The target is a RelE/ParE family toxin from a type II toxin-antitoxin system of Alphaproteobacteria. Its binding site spans two helices and an adjoining strand, and mixes hydrophobic side chains with charged ones.

Target sequence: MAKSRLEWREAARADLLAIVDYISDDNPDAALALLDDVEAKATQLVDNPKMYQAGRVAGTREMLVRKSYIVVYAEDARAVTILRVLHAAQMWPR

The binder is a 114-residue nanobody (VHH). Its starting sequence is: QVQLVETGGGLVQPGGSLRLSCTASGFTLSDYSATWYRQAPGKQRELVAVIARGGGFENYTDSVRGRFTISRDNTKNMVYLQMNSLKPEDTAVYYCNVRRAGSWGQGTQVTVSS

In silico complex, binder last:
């Protein structure tokens, strides 16, 4: 039986691009390494969607990537949805 | 030996199309995410497009969104950038980057001129 899908909210896609673009100014290889790590960890959530603790916002969970990036996601029977990708110092949900 | 080679550039009129190719040798491209960058004379290199190694995620800067498409063909060990509706502002040397490569290639020149 197929497990739920991995989906990326447009805000999360924009977040990740902005982070990759920012890091790429100084270190393109580090930017790609982060993208690879985020994608790999997000993909693992399909198989284990409740792996991380509940997040700041009801109905979300937060996955830490490296020491400083937080992937905010929600899960249900249909999908794991990546909602945001934030630097740990960012103000969110605002 | 590990190499990335960019090809497909050229001179084209505004509104035209080009397809850039990035060919990898000495390693398997499908194991890595890839990006296209471009650099115009006197300007800083800028990100154009990114594609994840799994092929399920791709994104573009606002200036090219809807006009450019990044893709990969893992059986040919290649990454592509399809460029449509080209504008003079797209004139630059285009580079692909993959973490495993370790260095930039020579790039491929795209010139959009009426």
């Amino acid at each position: 039986m197929a497990k739920s899908r991995l989906e990326w909210r447009e805000a999360a896609r924009a977040d990740l691009l902005a982070i990759v673009d920012y890091i790429s100014d100084d270190n393109p290889d580090a930017a790609l390494a982060l993208l690879d790590d985020v994608e790999a960890k997000a993909t693992q959530l399909v198989d284990n969607p409740k792996m991380y603790q509940a997040g700041r916002v009801a109905g979300t969970r937060e996955m830490l990537v490296r020491k400083s990036y937080i992937v905010v996601y929600a899960e249900d029977a249909r999908a794991v949805t990546i909602l945001r990708v934030l630097h740990a110092a960012q103000m969110w949900p605002r | 030996q590990v190499q990335l080679v960019e090809t497909g550039g050229g001179l084209v009129q505004p509104g035209g199309s080009l397809r850039l190719s990035c060919t990898a040798s000495g390693f398997t491209l499908s194991d890595y995410s890839a990006t296209w960058y471009r650099q115009a004379p006197g300007k800083q290199r800028e990100l154009v497009a990114v594609i994840a190694r799994g092929g399920g995620f791709e994104n573009y800067t606002d200036s090219v969104r809807g006009r450019f498409t990044i893709s990969r063909d893992n059986t040919k060990n290649m990454v592509y950038l399809q460029m449509n509706s080209l504008k003079p502002e797209d004139t630059a040397v285009y580079y692909c980057n993959v973490r495993r490569a370790g260095s930039w290639g020579q790039g491929t020149q795209v010139t959009v001129s009426s």

Residues are numbered sequentially along each chain, without an antibody numbering scheme. The starting design meets the target through its three binding loops, CDR1, CDR2 and CDR3, and some framework residues. All structures here are modeled, and every binding effect is a prediction rather than a measurement. Mutations are always in the binder, and each variant is compared with the baseline, the best design up to that point.

Bearing proline in place of Ala52 (CDR2) and histidine in place of Asn97 (CDR3), the binder is predicted to bind with about the same strength. Ala52 rests against target Glu39, whereas proline only grazes that residue and target Leu35. Histidine keeps the hydrogen bond that asparagine makes to target Asp29, as both side chains can act as donors. The starting design remains the baseline.

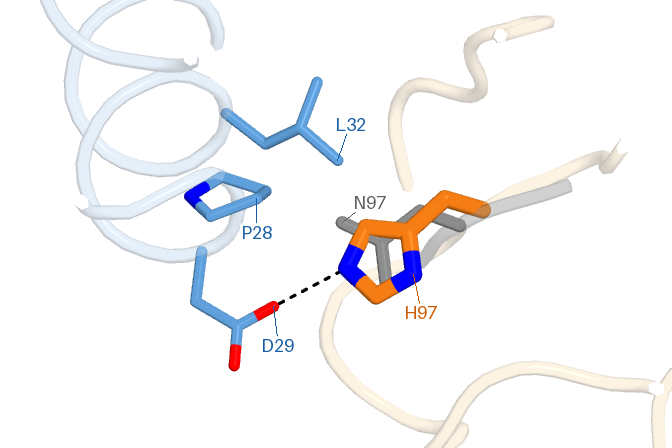
Histidine in place of Asn97 near target Pro28, Asp29 and Leu32, with the old side chain gray, the new one orange and target residues blue. Throughout, dashed lines are the polar contacts of just the one model drawn; the text counts only contacts that most of the models share.

Consider glycine in place of Arg53 and threonine in place of Gly56, both in CDR2. The pair is predicted to help binding greatly. Position 53 trades a salt bridge with target Asp36 for a backbone hydrogen bond to it. Gly56 has no stable contact, but threonine lies against target Leu6 and Glu39 and forms both side-chain and backbone hydrogen bonds with target Trp8 and Glu39. Binder Ser33 and Ala52 also gain contacts with target Leu32 and Leu35, respectively, although CDR3 loses contacts with target Asp29. The new network around threonine plausibly contributes, but neither mutation is tested alone. Both enter the baseline.

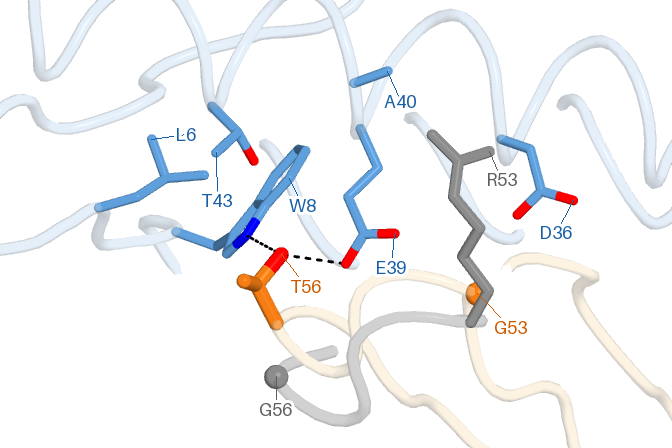
Threonine in place of Gly56 and glycine in place of Arg53, with target Leu6, Trp8, Asp36 and Glu39.

For isoleucine in place of Ala52 and leucine in place of Phe57, both in CDR2, the model gives severely impaired binding. No reliable arrangement of the complex emerges. In the baseline, Phe57 sits among target Trp8, Arg13, Leu16 and Leu35, a largely hydrophobic patch suited to an aromatic ring. Leucine may fill it poorly, and branched isoleucine may crowd the space beside target Leu35 and Glu39. Neither mutation is kept.

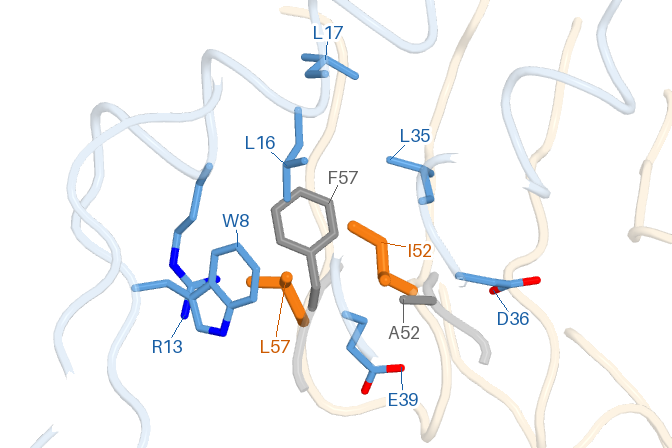
Leucine in place of Phe57 and isoleucine in place of Ala52, with target Trp8, Arg13, Leu16, Leu35 and Glu39.

With serine in place of Gly54 and glycine in place of Phe57, both in CDR2, the interface is expected to become much weaker. The binder adopts a different pose. Position 54 loses its backbone hydrogen bond to target Glu39, and position 57 leaves its hydrophobic patch and merely brushes target Pro28. Removing the ring may deprive the loop of an anchor, though serine could share the responsibility. The baseline stands.

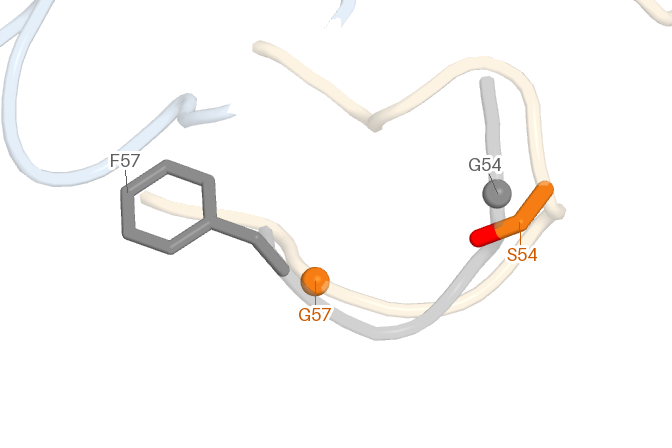
Glycine in place of Phe57 and serine in place of Gly54, with the old binder laid onto the new pose and no target residue near enough to draw.

As for isoleucine in place of Thr56 (CDR2) and lysine in place of Arg99 (CDR3), the binder is predicted to hold the target far more loosely. Isoleucine is branched like threonine but has no hydroxyl, and the hydrogen bonds to target Trp8 and Glu39 give way to faint contact. Lysine still touches target Ala33, but lacks arginine's contact with target Leu32 and its salt bridge to target Asp36. Similar shape or charge thus does not guarantee the same interactions. Both mutations are discarded.

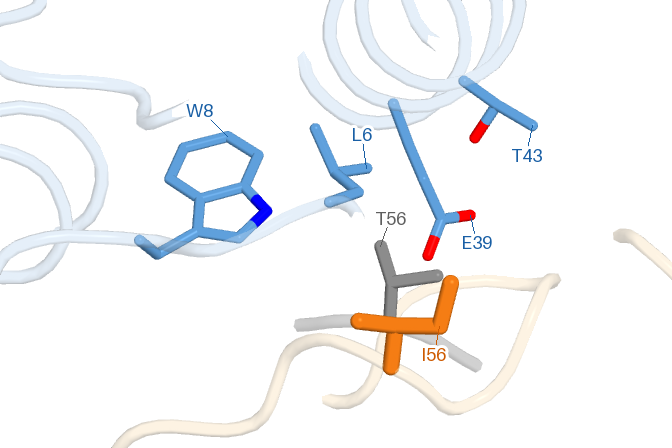
Isoleucine in place of Thr56, with target Leu6, Trp8, Glu39 and Thr43.

According to the model, aspartate in place of Gly53 (CDR2) with lysine in place of Arg100 (CDR3) probably leaves affinity about unchanged. Both positions keep their backbone hydrogen bonds, to target Asp36 and Asp29 respectively. Aspartate brings negative charge close to target Asp36 and Glu39, and binder Ser33 loses hydrogen bonds. New contacts may compensate, since aspartate rests against target Asp36 and binder Phe57 gains a backbone hydrogen bond to target Glu39. The baseline is retained.

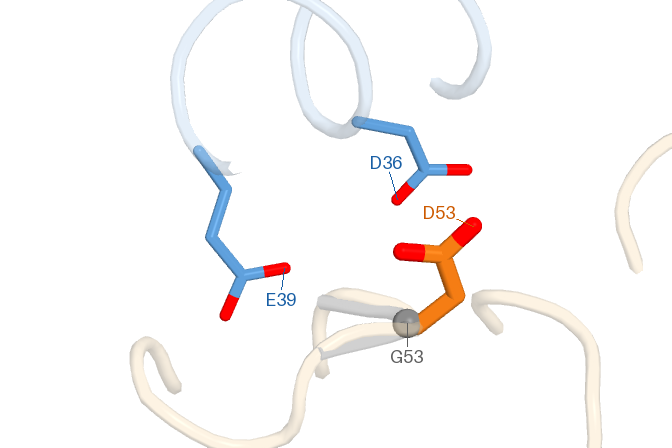
Aspartate in place of Gly53, with target Asp36 and Glu39.

Carrying arginine in place of Asp31 (CDR1) and glutamate in place of Phe57 (CDR2), the binder is predicted to bind much less strongly. The model cannot place it with confidence. Asp31 makes only marginal contact with target Asp36, so the likelier cause is glutamate, which would put a charge where the ring meets target Trp8, Leu16 and Leu35. The pair is not carried forward.

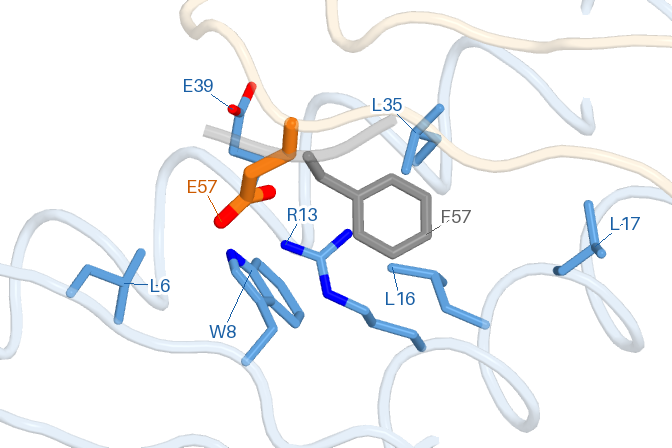
Glutamate in place of Phe57, with the variant laid onto the earlier pose beside target Trp8, Arg13, Leu16 and Leu35.

Take isoleucine in place of Leu29 (CDR1) and leucine in place of Gly54 (CDR2). Together they are predicted to help binding. Position 29 has no lasting target contact in either form. Leu54 keeps the backbone hydrogen bond to target Glu39 and adds side-chain packing against that residue and target Thr43, while binder Thr35 loses its packing with target Leu32. The added nonpolar contact is the more visible explanation, although an indirect effect of isoleucine is possible. Both mutations join the baseline.

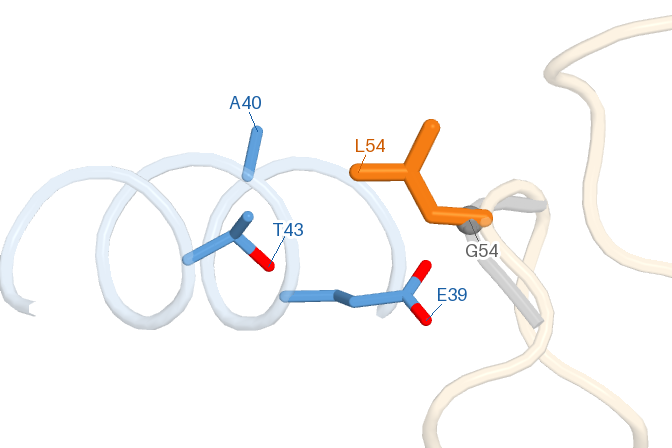
Leucine in place of Gly54, with target Glu39, Ala40 and Thr43.

For isoleucine in place of Ser33 (CDR1) and glutamine in place of Glu58 (CDR2), the computed result is greatly impaired binding. No dependable pose is found. Ser33 lies close against target Leu32, Leu35 and Asp36, hydrogen bonding with Leu32 and Asp36, and a bulkier side chain may not fit there. Glu58 bonds to target Arg13 through the backbone, which glutamine could in principle also do. The baseline is unchanged.

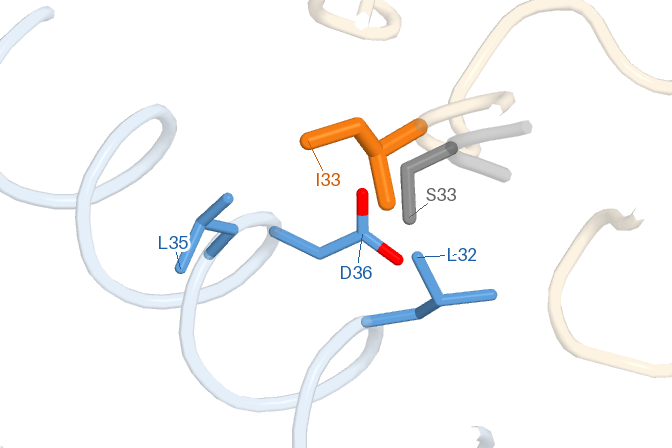
Isoleucine in place of Ser33, with target Leu32, Leu35 and Asp36.

With tyrosine in place of Thr56 and valine in place of Asn59, both in CDR2, the modeled interface becomes weaker. Tyrosine spreads over target Leu6, Trp8, Glu39 and Thr43, but of threonine's hydrogen bonds it preserves only the backbone link to Glu39. Valine contacts target Arg13 and Leu17 but cannot reproduce asparagine's hydrogen bond to the Arg13 backbone. Binder Ala52 also loses its packing. Broader contact apparently fails to replace well-placed polar groups, and neither mutation is adopted.

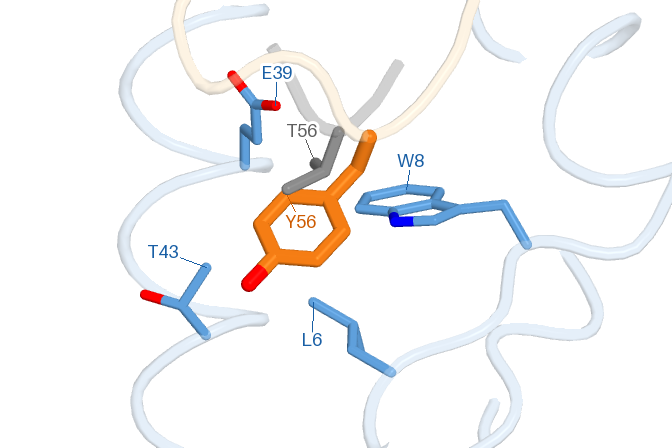
Tyrosine in place of Thr56, with target Leu6, Trp8, Glu39 and Thr43.

Turning to proline in place of Asp31 and asparagine in place of Ser33, both in CDR1, the binder is expected to attach far more loosely. Its position on the target becomes uncertain. Asparagine is polar like serine but larger, so its failure would fit a size limit beside target Leu32, Leu35 and Asp36. Proline could also distort the loop by restricting its backbone. The baseline stays.

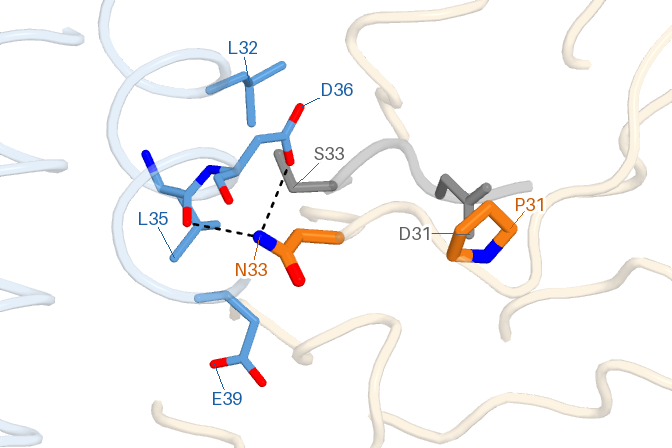
Asparagine in place of Ser33 and proline in place of Asp31, with target Leu32, Leu35, Asp36 and Glu39.

In the model, tryptophan in place of Asn59 (CDR2) with histidine in place of Arg99 (CDR3) lowers affinity sharply. Tryptophan keeps contact with target Leu17 but, like valine, loses the hydrogen bond to the target Arg13 backbone. Histidine replaces the salt bridge to target Asp36 with a hydrogen bond and no longer lies against target Leu32. Binder Ser33 and Ala52 lose contacts with target Leu32 and Leu35, suggesting that the disturbance spreads. Both mutations are dropped.

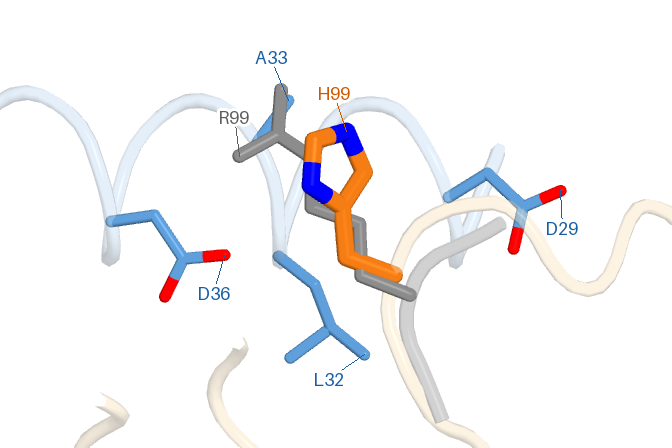
Histidine in place of Arg99, with target Asp29, Leu32, Ala33 and Asp36.

Bearing glycine in place of Ser33 (CDR1) and tyrosine in place of Glu58 (CDR2), the binder is predicted to bind more strongly. Glycine gives up serine's side-chain contacts and keeps only the backbone hydrogen bond to target Asp36. Tyrosine preserves the backbone bond to target Arg13, and binder Phe57 gains one to target Glu39. These contacts do not fully explain the gain, though removing the side chain at 33 may let the loops settle more comfortably against the helix. Both mutations become part of the baseline.

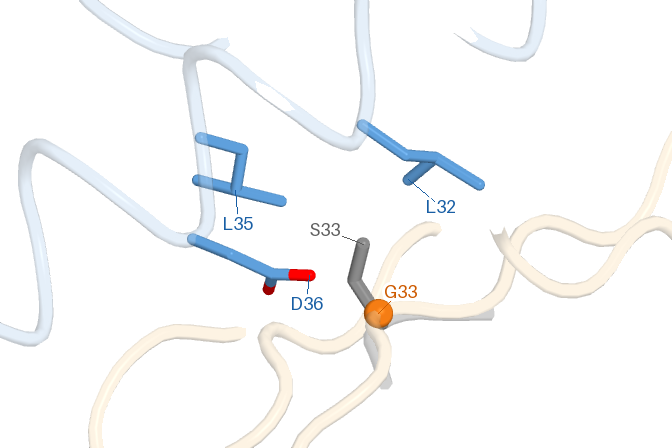
Glycine in place of Ser33, with target Leu32, Leu35 and Asp36.

Consider methionine in place of Ala52 and alanine in place of Tyr58, both in CDR2. The pair is predicted to hurt binding badly. Methionine extends beyond target Leu35 and Glu39 to reach Trp8 and Val38, while alanine keeps the backbone bond to target Arg13. Although binder Val50 and Asn97 gain contacts, its Gly53, Leu54 and Thr56 lose interactions with target Asp36, Thr43 and Trp8, respectively. The longer side chain may wedge the loop out of position. Neither mutation is retained.

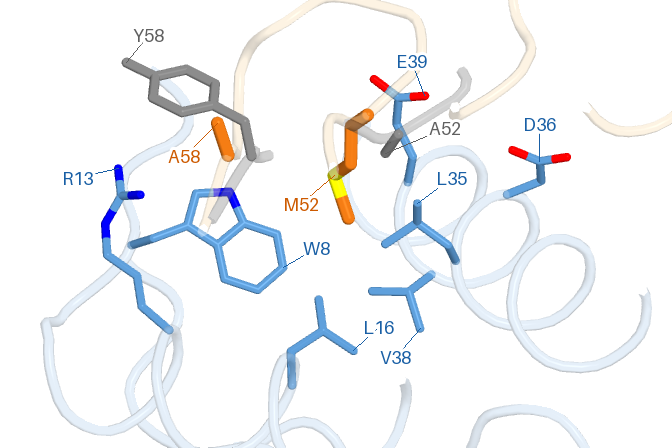
Methionine in place of Ala52 and alanine in place of Tyr58, with target Trp8, Arg13, Leu35, Val38 and Glu39.

For threonine in place of Leu54 (CDR2) and glycine in place of Ala101 (CDR3), the model reports impaired binding. Threonine keeps the backbone bond to target Glu39 and adds another hydrogen bond to it, but loses leucine's packing with target Glu39 and Thr43. Binder Thr56 also loses its bonds to target Trp8, and Arg100 its bond to target Asp29. Position 101 makes no sustained contact either way, which suggests that leucine's packing helps seat the loop. The baseline holds.

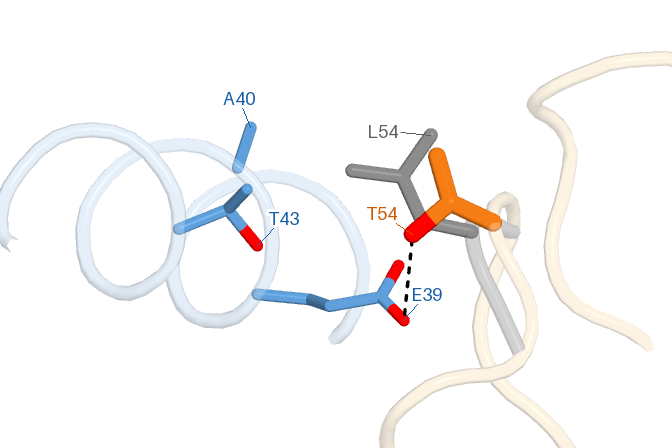
Threonine in place of Leu54, with target Glu39, Ala40 and Thr43.

With tryptophan in place of Thr35 (CDR1) and histidine in place of Gly53 (CDR2), the interface is expected to weaken. Thr35 only skims target Leu32, whereas tryptophan contacts target Val20, Ser24, Pro28, Ala31 and Leu32. Histidine keeps the backbone bonds to target Asp36 and Glu39 and adds packing and a hydrogen bond with Asp36. However, binder Tyr37 loses packing with target Ser24, and Arg100 its bond to target Asp29. Crowding is possible, but the contacts offer no clear explanation. The pair is set aside.

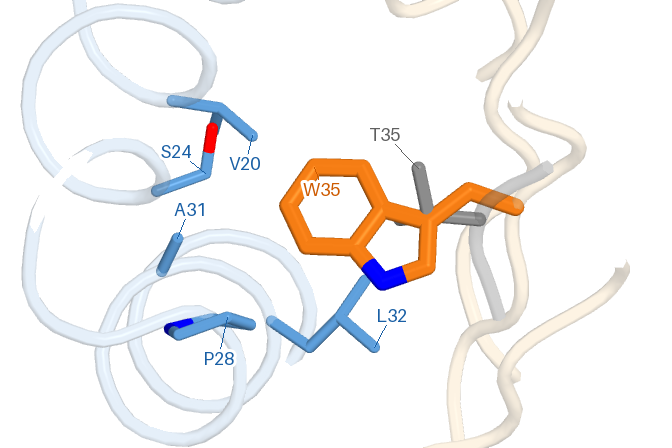
Tryptophan in place of Thr35, with target Val20, Ser24, Pro28, Ala31 and Leu32.

As for phenylalanine in place of Tyr58 (CDR2) and aspartate in place of Arg99 (CDR3), the binder is predicted to bind about as tightly as the baseline. Phenylalanine keeps the backbone bond to target Arg13. Aspartate loses arginine's packing and its salt bridge to target Asp36, and sits near the like-charged target Asp29. New contacts from binder Tyr37 to target Pro28 and from Asn97 to target Asp29 may compensate. The salt bridge therefore seems dispensable here, so its loss need not explain the earlier lysine and histidine variants. The baseline is kept.

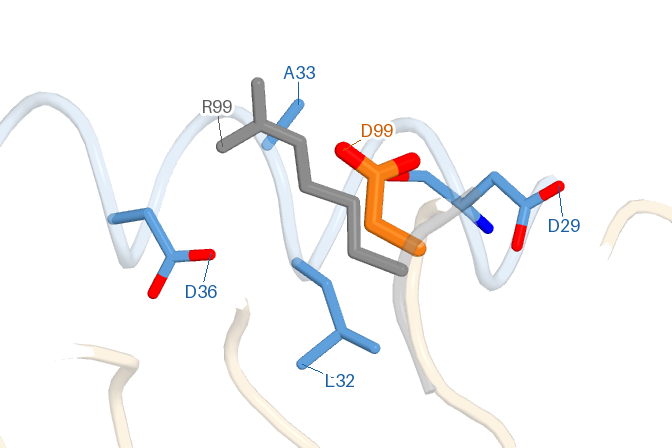
Aspartate in place of Arg99, with target Asp29, Leu32, Ala33 and Asp36.

According to the model, isoleucine in place of Ala34 (CDR1) with tyrosine in place of Ala52 (CDR2) probably lowers affinity substantially. No trustworthy complex results. Ala34 has only slight contact with target Leu32, but Ala52 sits directly against target Leu35 and Glu39, where an aromatic ring may well clash. Isoleucine could additionally disturb the binder's own core. Neither mutation is taken up.

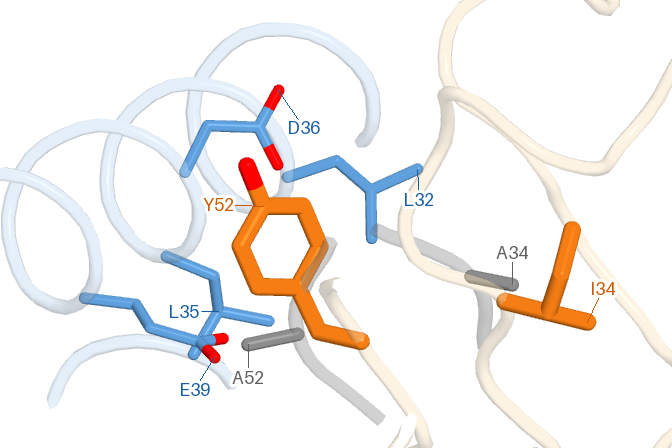
Tyrosine in place of Ala52 and isoleucine in place of Ala34, with target Leu32, Leu35, Asp36 and Glu39.

Carrying tyrosine in place of Ala52 and valine in place of Leu54, both in CDR2, the binder is predicted to bind far less strongly. Again the model settles on no convincing pose. Shorter valine may miss leucine's contacts with target Glu39 and Thr43, but the similar result from both Tyr52 variants points toward excess bulk at 52. The baseline is left as it is.

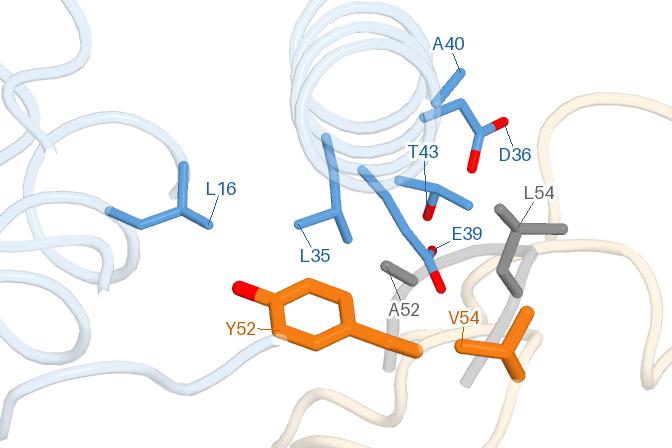
Tyrosine in place of Ala52 and valine in place of Leu54, with target Leu35, Asp36, Glu39 and Thr43.

The best design overall carries Ile29, Gly33, Gly53, Leu54, Thr56 and Tyr58. It is predicted to bind far better than the starting design, with a confidently modeled interface.

Final sequence: QVQLVETGGGLVQPGGSLRLSCTASGFTISDYGATWYRQAPGKQRELVAVIAGLGTFYNYTDSVRGRFTISRDNTKNMVYLQMNSLKPEDTAVYYCNVRRAGSWGQGTQVTVSS

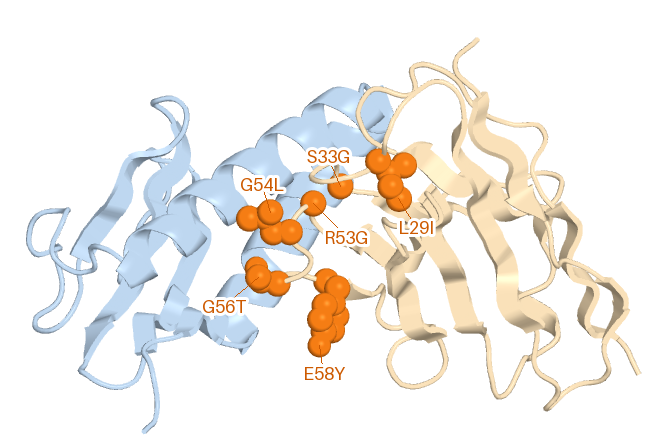
The whole final complex, with the target pale blue, the binder pale orange and side chains that differ from the start shown as orange spheres.

The predictions favor a binder whose CDR2 carries the interface, with its backbone hydrogen bonding to target Trp8, Arg13, Asp36 and especially Glu39. In that loop they favor leucine at 54 against target Glu39 and Thr43, a small hydroxyl-bearing threonine at 56 between target Trp8 and Glu39, phenylalanine at 57 in the patch of target Trp8, Leu16 and Leu35, and asparagine at 59 to bond with the target Arg13 backbone. Binder position 58 bonds through its backbone and accepts either tyrosine or phenylalanine. Binder Tyr37, Arg99, Arg100 and Trp104 provide support along target Ser24 to Asp36, although the Arg99 salt bridge does not appear essential.

Where the binder approaches the helix bearing target Leu35 and Asp36, the predictions favor small residues: glycine at 33, alanine at 52 and glycine at 53, with proline at 52 and aspartate at 53 tolerated. They disfavor enlarging position 33, placing bulky side chains at 52, replacing Thr56 or Phe57, and adding contact area at the expense of existing hydrogen bonds. Because every variant carries paired mutations, these preferences for individual positions remain inferences.